# Fitting a minibinder to a secreted protein from Methylobacteriaceae

How can a small helical protein cover exposed hydrocarbon while satisfying the polar groups beside it? That is the problem posed by our target, a secreted protein from Methylobacteriaceae, or possibly one domain of it. The site mixes aromatic and aliphatic side chains with amides, arginines and accessible backbone.

Target sequence: MLLLLSICLVAQPSTCREDRIEMSSGASSPFVCLRNSQSALAVWQASHPEWHVERWRCAAKGSVPKDL

Starting binder, 79 residues: SPLENLSPAQREQLKIQPIVMDKLEKMMEAMKTPKAKEIIAELLKKLSPEAVRYLKQLLEANREFPIFGEIGRIINELQ

Structure prediction before any mutation:
Amino acid sequence: MLLLLSICLVAQPSTCREDRIEMSSGASSPFVCLRNSQSALAVWQASHPEWHVERWRCAAKGSVPKDL
Amino acid sequence: SPLENLSPAQREQLKIQPIVMDKLEKMMEAMKTPKAKEIIAELLKKLSPEAVRYLKQLLEANREFPIFGEIGRIINELQ
Repeated sequence: MLLLLSICLVAQPSTCREDRIEMSSGASSPFVCLRNSQSALAVWQASHPEWHVERWRCAAKGSVPKDL
Repeated sequence: SPLENLSPAQREQLKIQPIVMDKLEKMMEAMKTPKAKEIIAELLKKLSPEAVRYLKQLLEANREFPIFGEIGRIINELQ
């Protein structure tokens, strides 16, 4: 499972991109991904103070677009 | 610790999240029975209004998984 992020710059909220967090430890199901999501987001957010997470969702690795 | 730098909103979500996930797991189990709506109604009574809002947002954001879409619809019917 992946955690898909839509992130925007705090200083320029119109500047946005997508990112992802690999949910490697025991996150094989959508439920486990949701259960672990807030902790993963909190760690990610603390490491990226210049960005704001606008939206997030869980996704299966095979369902993620590969066009970037 | 990286967790000490969280915003107030992030800290609040971390507090309610284990309770919400416990109830969501039970709602998913209830979906296997003909009494799902009744069981979900009882589980919702155990959640604060803030926890219900968080649960509804969580299910909506992840509605591409059918089970979460179905539970979300049941919760909306109960309100």

At the outset, the binder's first helix lies against target Phe31, Leu34, Arg35 and Gln38. Its third helix and the following loop reach the target strand running from Trp56 to Ala59.

None of these binders has been made or assayed; structures and outcomes alike are computed. Each mutant is built on the running best, initially the starting binder, and compared with it.

## Mutant 1

Q: Is Gln17Arg with Phe65Gln a neutral change as far as binding goes?

A: No, it is predicted to be highly detrimental. The binder's loop residue Phe65 rests against target Met1, Pro30, Cys58 and Ala59, of which glutamine keeps only Pro30. In the first helix, Arg17 still meets target Gln38 but gives up the hydrogen bond to the backbone of target Arg35, and binder Leu14 loses its contact too. Either mutation could be responsible.

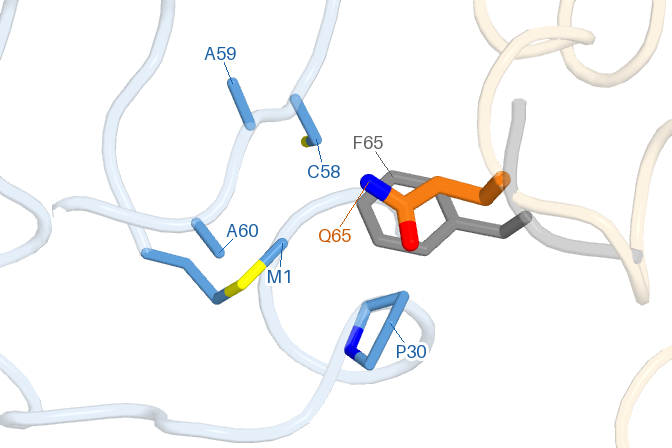
Phe65Gln, with the old side chain gray, the new one orange, and target Met1, Pro30, Cys58 and Ala59 blue. These views use one predicted model apiece and draw its polar contacts as dashes; the text follows the consensus of the predictions, so the two can differ.

## Mutant 2

Q: Judge the Leu24Tyr, Leu58Phe mutant: does binding to the target drop?

A: Yes, predicted binding drops sharply. In the running best, Leu24 in the first helix touches target Phe31, and Leu58 in the third touches target Leu34 and Trp56. The mutant cannot be placed reliably on the target. Larger rings may crowd these spots, but there are no new contacts to confirm that.

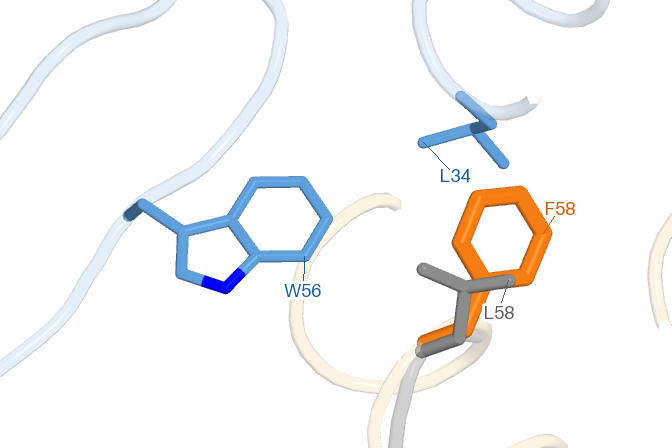
Leu58Phe beside target Leu34 and Trp56, with the mutant laid onto the earlier pose.

## Mutant 3

Q: Do Phe65Met and Phe68Met strengthen binding to the target?

A: No, modelled binding gets much weaker. Met65 trades target Met1, Cys58 and Ala59 for target Phe31 and Leu34, while position 68, in the fourth helix, loses target Pro30. The binder shifts, gaining some contacts elsewhere but losing others, including its Gln17 hydrogen bond. Flat rings may locate it better than flexible chains do.

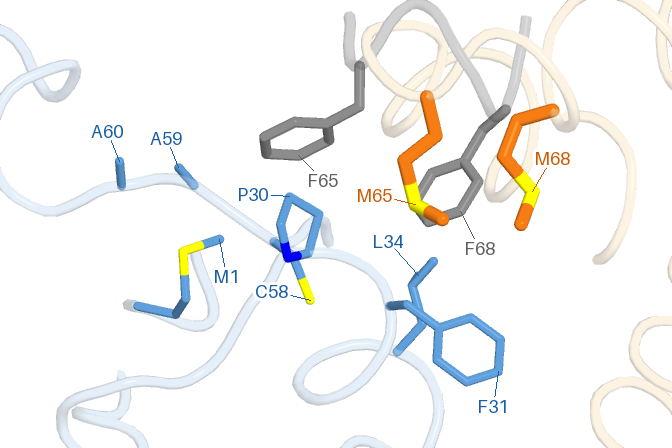
Phe65Met and Phe68Met among target Met1, Pro30, Phe31, Leu34, Cys58 and Ala59.

## Mutant 4

Q: Suppose Leu58Ile and Asn62Glu are present. Does this become a poorer binder?

A: Yes, a poorer one by prediction. In the third helix, Glu62 preserves asparagine's packing and its hydrogen bond to the backbone of target Cys58. Ile58, however, has no steady hold on target Leu34 or Trp56. That loss is a plausible cause, though the new charge may also carry a cost.

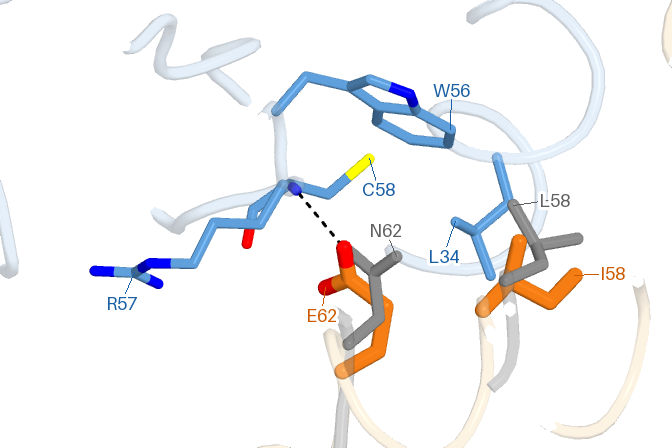
Asn62Glu and Leu58Ile with target Leu34, Trp56, Arg57 and Cys58.

## Mutant 5

Q: Are Pro2Trp and Leu14Ser, taken together, neutral for binding?

A: No, the computed effect is severely detrimental. Pro2, in the binder's opening loop, only grazes target Ala46, whereas tryptophan reaches target Leu4, Leu5 and Arg55 through Arg57. Meanwhile, serine in the first helix abandons leucine's packing against target Gln38. New contacts in one place need not repay a loss in another.

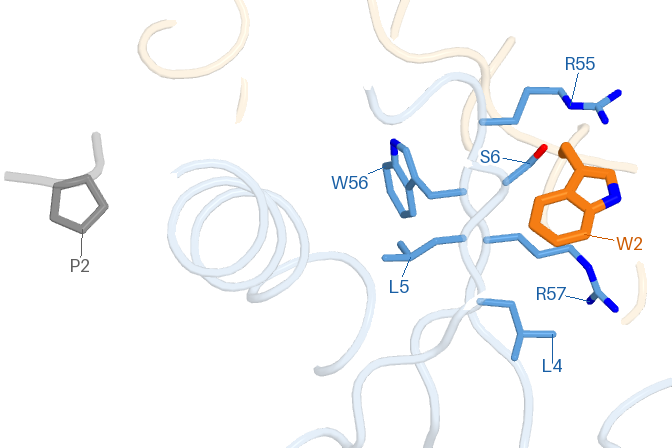
Pro2Trp near target Leu4, Leu5 and Arg55 through Arg57, with the old binder laid onto the new pose.

## Mutant 6

Q: Consider Met21Glu with Phe68Arg: does binding fall?

A: Yes, it is expected to fall steeply. Met21, in the first helix, lies against target Phe31, Leu34 and Arg35, and binder Phe68 covers target Pro30 and Leu34. No dependable arrangement emerges for the mutant, perhaps because burying charges on this greasy patch strips them of water.

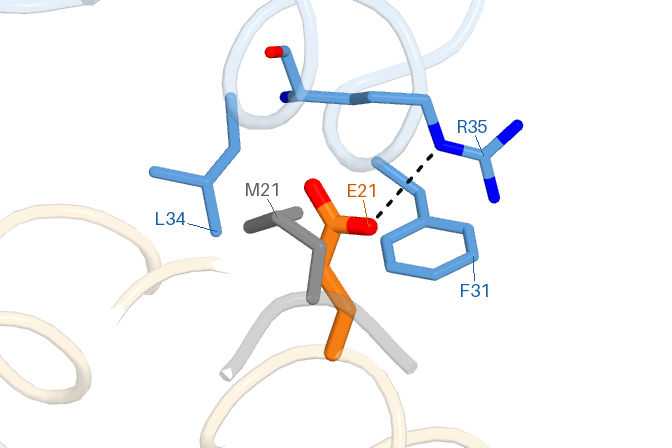
Met21Glu with target Phe31, Leu34 and Arg35.

## Mutant 7

Q: Does Leu14Phe with Gln17Asn strengthen binding?

A: Yes, it strengthens predicted binding. Phe14 keeps leucine's contact with target Gln38 and extends to target Ala42, while binder Leu6 gains target Gln45. The shorter Asn17 retains both its packing and the hydrogen bond to the backbone of target Arg35. Broader coverage of the target helix probably helps, although neither mutation is tried alone. Both pass into the running best.

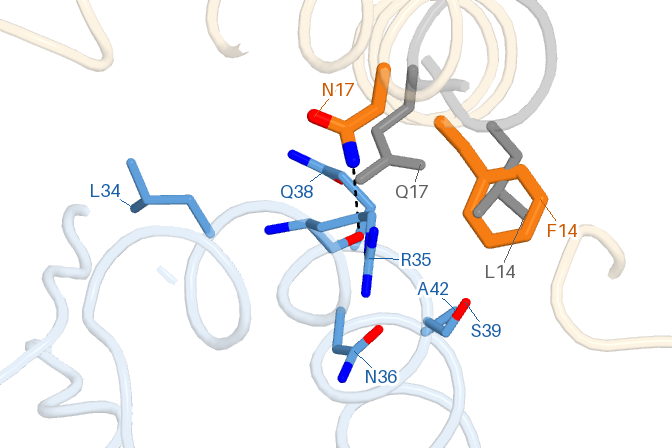
Gln17Asn and Leu14Phe alongside target Arg35, Gln38 and Ala42.

## Mutant 8

Q: Suppose we introduce Glu64Tyr and Phe65Met. Is the result a poorer binder?

A: Yes, a far poorer one in the model. Loop residue Glu64 forms a salt bridge with target Arg57, which tyrosine exchanges for hydrogen bonds to the backbone of target Cys58 and Ala59. Met65 holds only target Pro30. The new bonds apparently cannot replace the charge pair and the aromatic packing together.

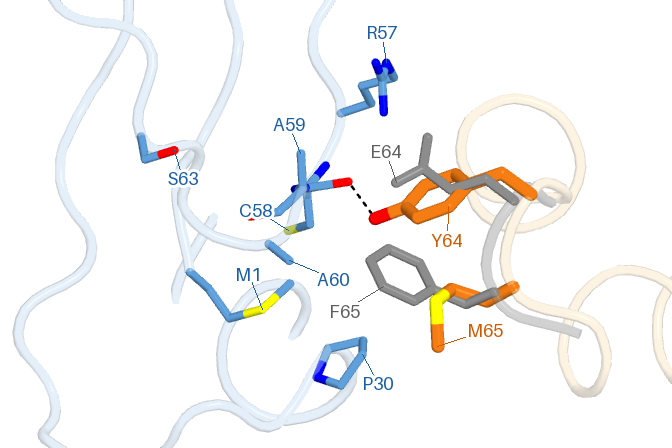
Phe65Met and Glu64Tyr with target Met1, Pro30, Arg57, Cys58 and Ala59.

## Mutant 9

Q: Is Gln10Arg with Phe14Pro a neutral change?

A: No, it is predicted to be detrimental. In the first helix, Gln10 skims target Gln38 and Gln45, while arginine makes a hydrogen bond to target His52. But Pro14 loses the ring's packing, and binder Leu6 leaves target Ala42 and Gln45. Proline, lacking a backbone amide hydrogen, may also disturb the helix.

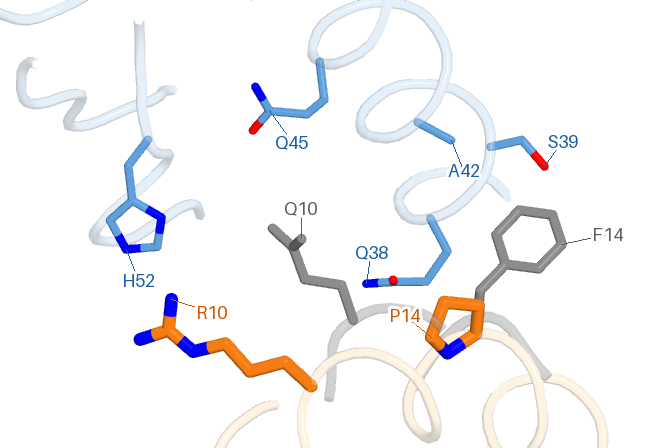
Phe14Pro and Gln10Arg near target Gln38, Ala42, Gln45 and His52.

## Mutant 10

Q: Judge Met21Val with Glu64Leu: does binding drop?

A: Yes, computed binding drops a long way. Val21 touches the same target residues as methionine, but neighbouring binder Leu24 loses target Phe31. Leu64 has no charge to pair with target Arg57 and scarcely reaches it. The missing salt bridge and looser packing may both contribute.

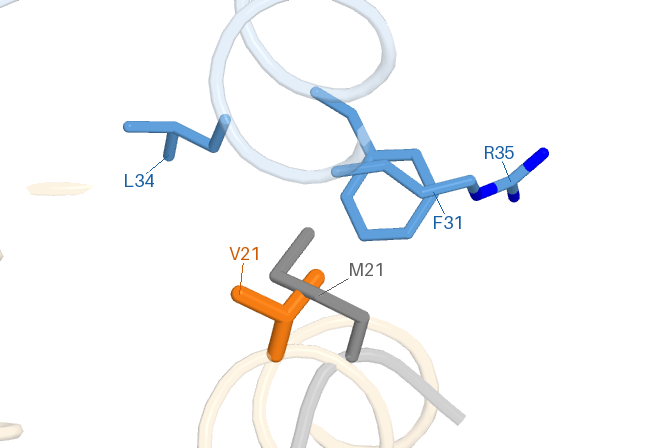
Met21Val beside target Phe31, Leu34 and Arg35.

## Mutant 11

Q: Do Leu6Phe and Ala61Thr tighten binding?

A: No, binding is expected to weaken. Leu6, in the opening loop, sits against target Ala42 and Gln45, whereas phenylalanine finds no lasting contact. Binder Phe14 also loses target Ala42. Position 61, in the third helix, only brushes target Trp56 and Arg57 either way, so suspicion falls mainly on the bulkier ring.

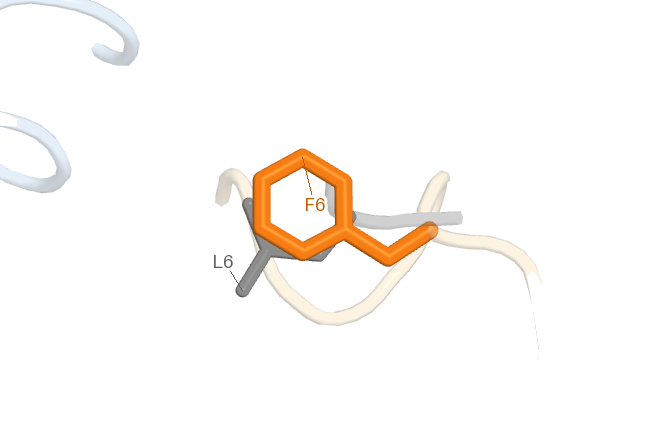
Leu6Phe, with the old binder laid onto the new pose and no target residue near enough to draw.

## Mutant 12

Q: Imagine Glu64Asp and Phe68Ile in place. Does the binder become poorer?

A: Yes, it is modelled as poorer. Aspartate keeps the charge but is a methylene shorter, and the salt bridge to target Arg57 disappears. Phe68 spans target Pro30, Phe31 and Leu34 in the running best, while isoleucine just grazes the last. Binder Tyr54 gains target Gln38, but binder Leu24 loses target Phe31. Reach seems to matter alongside chemical class.

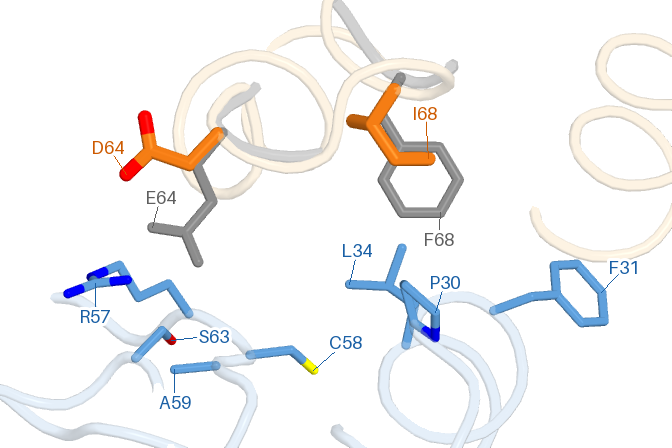
Phe68Ile and Glu64Asp with target Pro30, Phe31, Leu34 and Arg57.

## Mutant 13

Q: Is pairing Pro2Trp with Phe14Asn neutral for binding?

A: No, it is strongly detrimental by prediction. Here tryptophan merely touches target Ala42, as proline does in the running best. Asn14 makes only glancing contact with target Gln38 and Ser39, and binder Leu6 and Leu58 each lose packing. Removing the ring at position 14 looks the likelier cause.

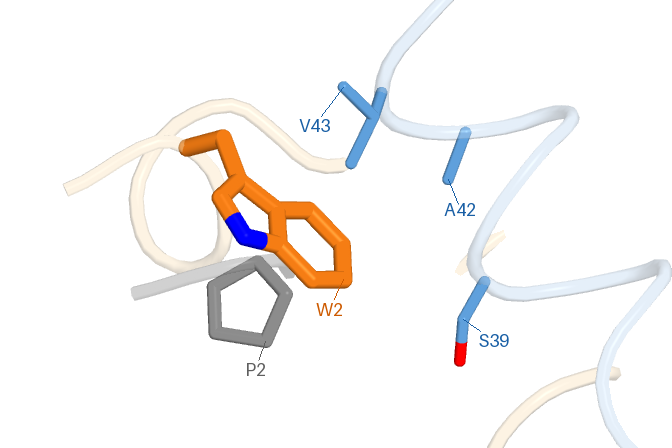
Pro2Trp near target Ser39, Ala42 and Val43, with the old binder laid onto the new pose.

## Mutant 14

Q: Weigh up Phe14Thr with Asn62Leu: does binding decline?

A: Yes, predicted binding declines greatly, and the mutant has no trustworthy placement. We can reason only from the old contacts. Threonine offers less surface to target Gln38 and Ala42, and leucine's side chain cannot form a hydrogen bond to the backbone of target Cys58.

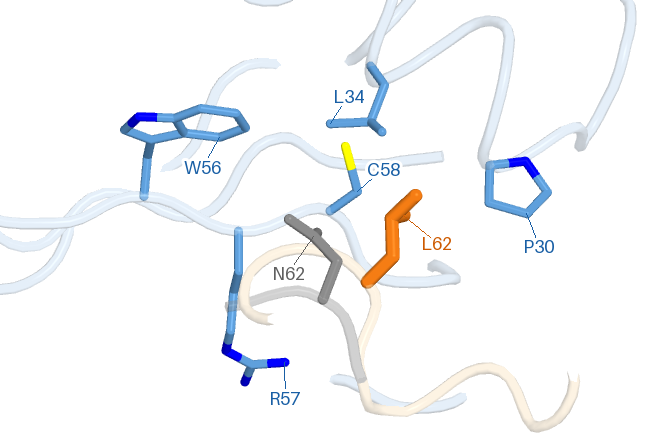
Asn62Leu among target Leu34, Trp56, Arg57 and Cys58.

## Mutant 15

Q: Does Gln13Asp with Leu58Val strengthen binding?

A: Yes, computed binding strengthens. Position 13, in the first helix, hardly meets target Gln38 before or after, and Val58 touches target Leu34 and Trp56 just as leucine does. The contacts therefore do not explain the gain or show which mutation supplies it. Both join the running best.

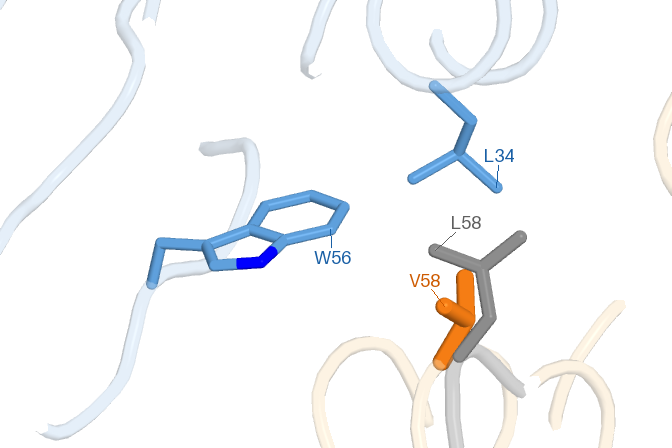
Leu58Val beside target Leu34 and Trp56.

## Mutant 16

Q: Suppose Met28Phe and Phe68Tyr are added. Do we get a poorer binder?

A: Yes, a much poorer one is predicted. Position 28, in the first helix, still touches target Phe31. Tyr68 gains hydrogen bonds to the backbone of target Pro30 and Phe31 but stops packing against the latter, and binder Asn62 loses target Leu34. The hydroxyl, or the extra bulk at position 28, may unsettle the fit.

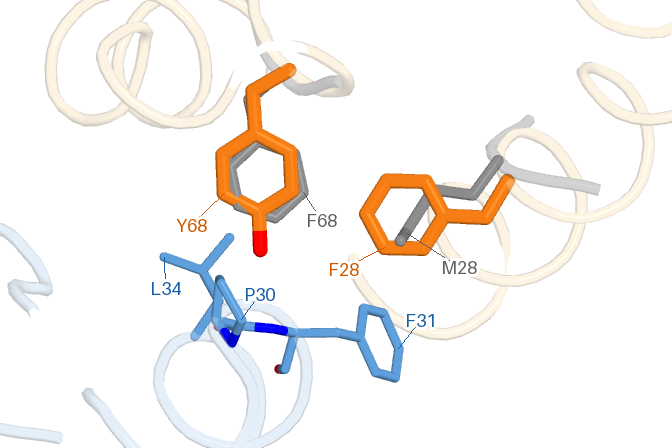
Phe68Tyr and Met28Phe with target Pro30, Phe31 and Leu34.

## What this target asks of a binder

The best design is mutant 15, which carries Gln13Asp, Leu14Phe, Gln17Asn and Leu58Val and is predicted to bind far better than the start.

Final sequence: SPLENLSPAQREDFKINPIVMDKLEKMMEAMKTPKAKEIIAELLKKLSPEAVRYLKQVLEANREFPIFGEIGRIINELQ

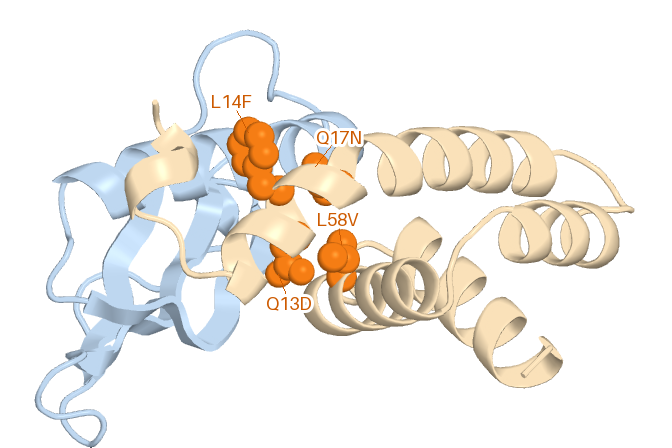
The final complex, with the target pale blue, the binder pale orange and side chains that differ from the start as orange spheres.

Because every mutation comes with a partner, preferences at single positions remain inferences. The predictions favor a nonpolar cover over target Pro30, Phe31 and Leu34, supplied by binder Met21, Leu24, Met28, Phe65 and Phe68. Further along the target helix, around Gln38 and Ala42, they favor phenylalanine at binder position 14 with leucine at 6. Against target Trp56, valine or leucine suits binder position 58, while the mutants carrying isoleucine or phenylalanine fare worse, so size alone is no guide.

Among polar contacts, the predictions favor amides at binder positions 17 and 62, bonded to the backbone of target Arg35 and Cys58 respectively, and a glutamate at binder position 64, long enough to pair with target Arg57.

They disfavor charges on the hydrophobic patch, small polar residues or proline at binder position 14, and replacement of binder Phe65 or Phe68, even by similar residues. Above all, they favor keeping the existing packing and salt bridge over trading them for new hydrogen bonds.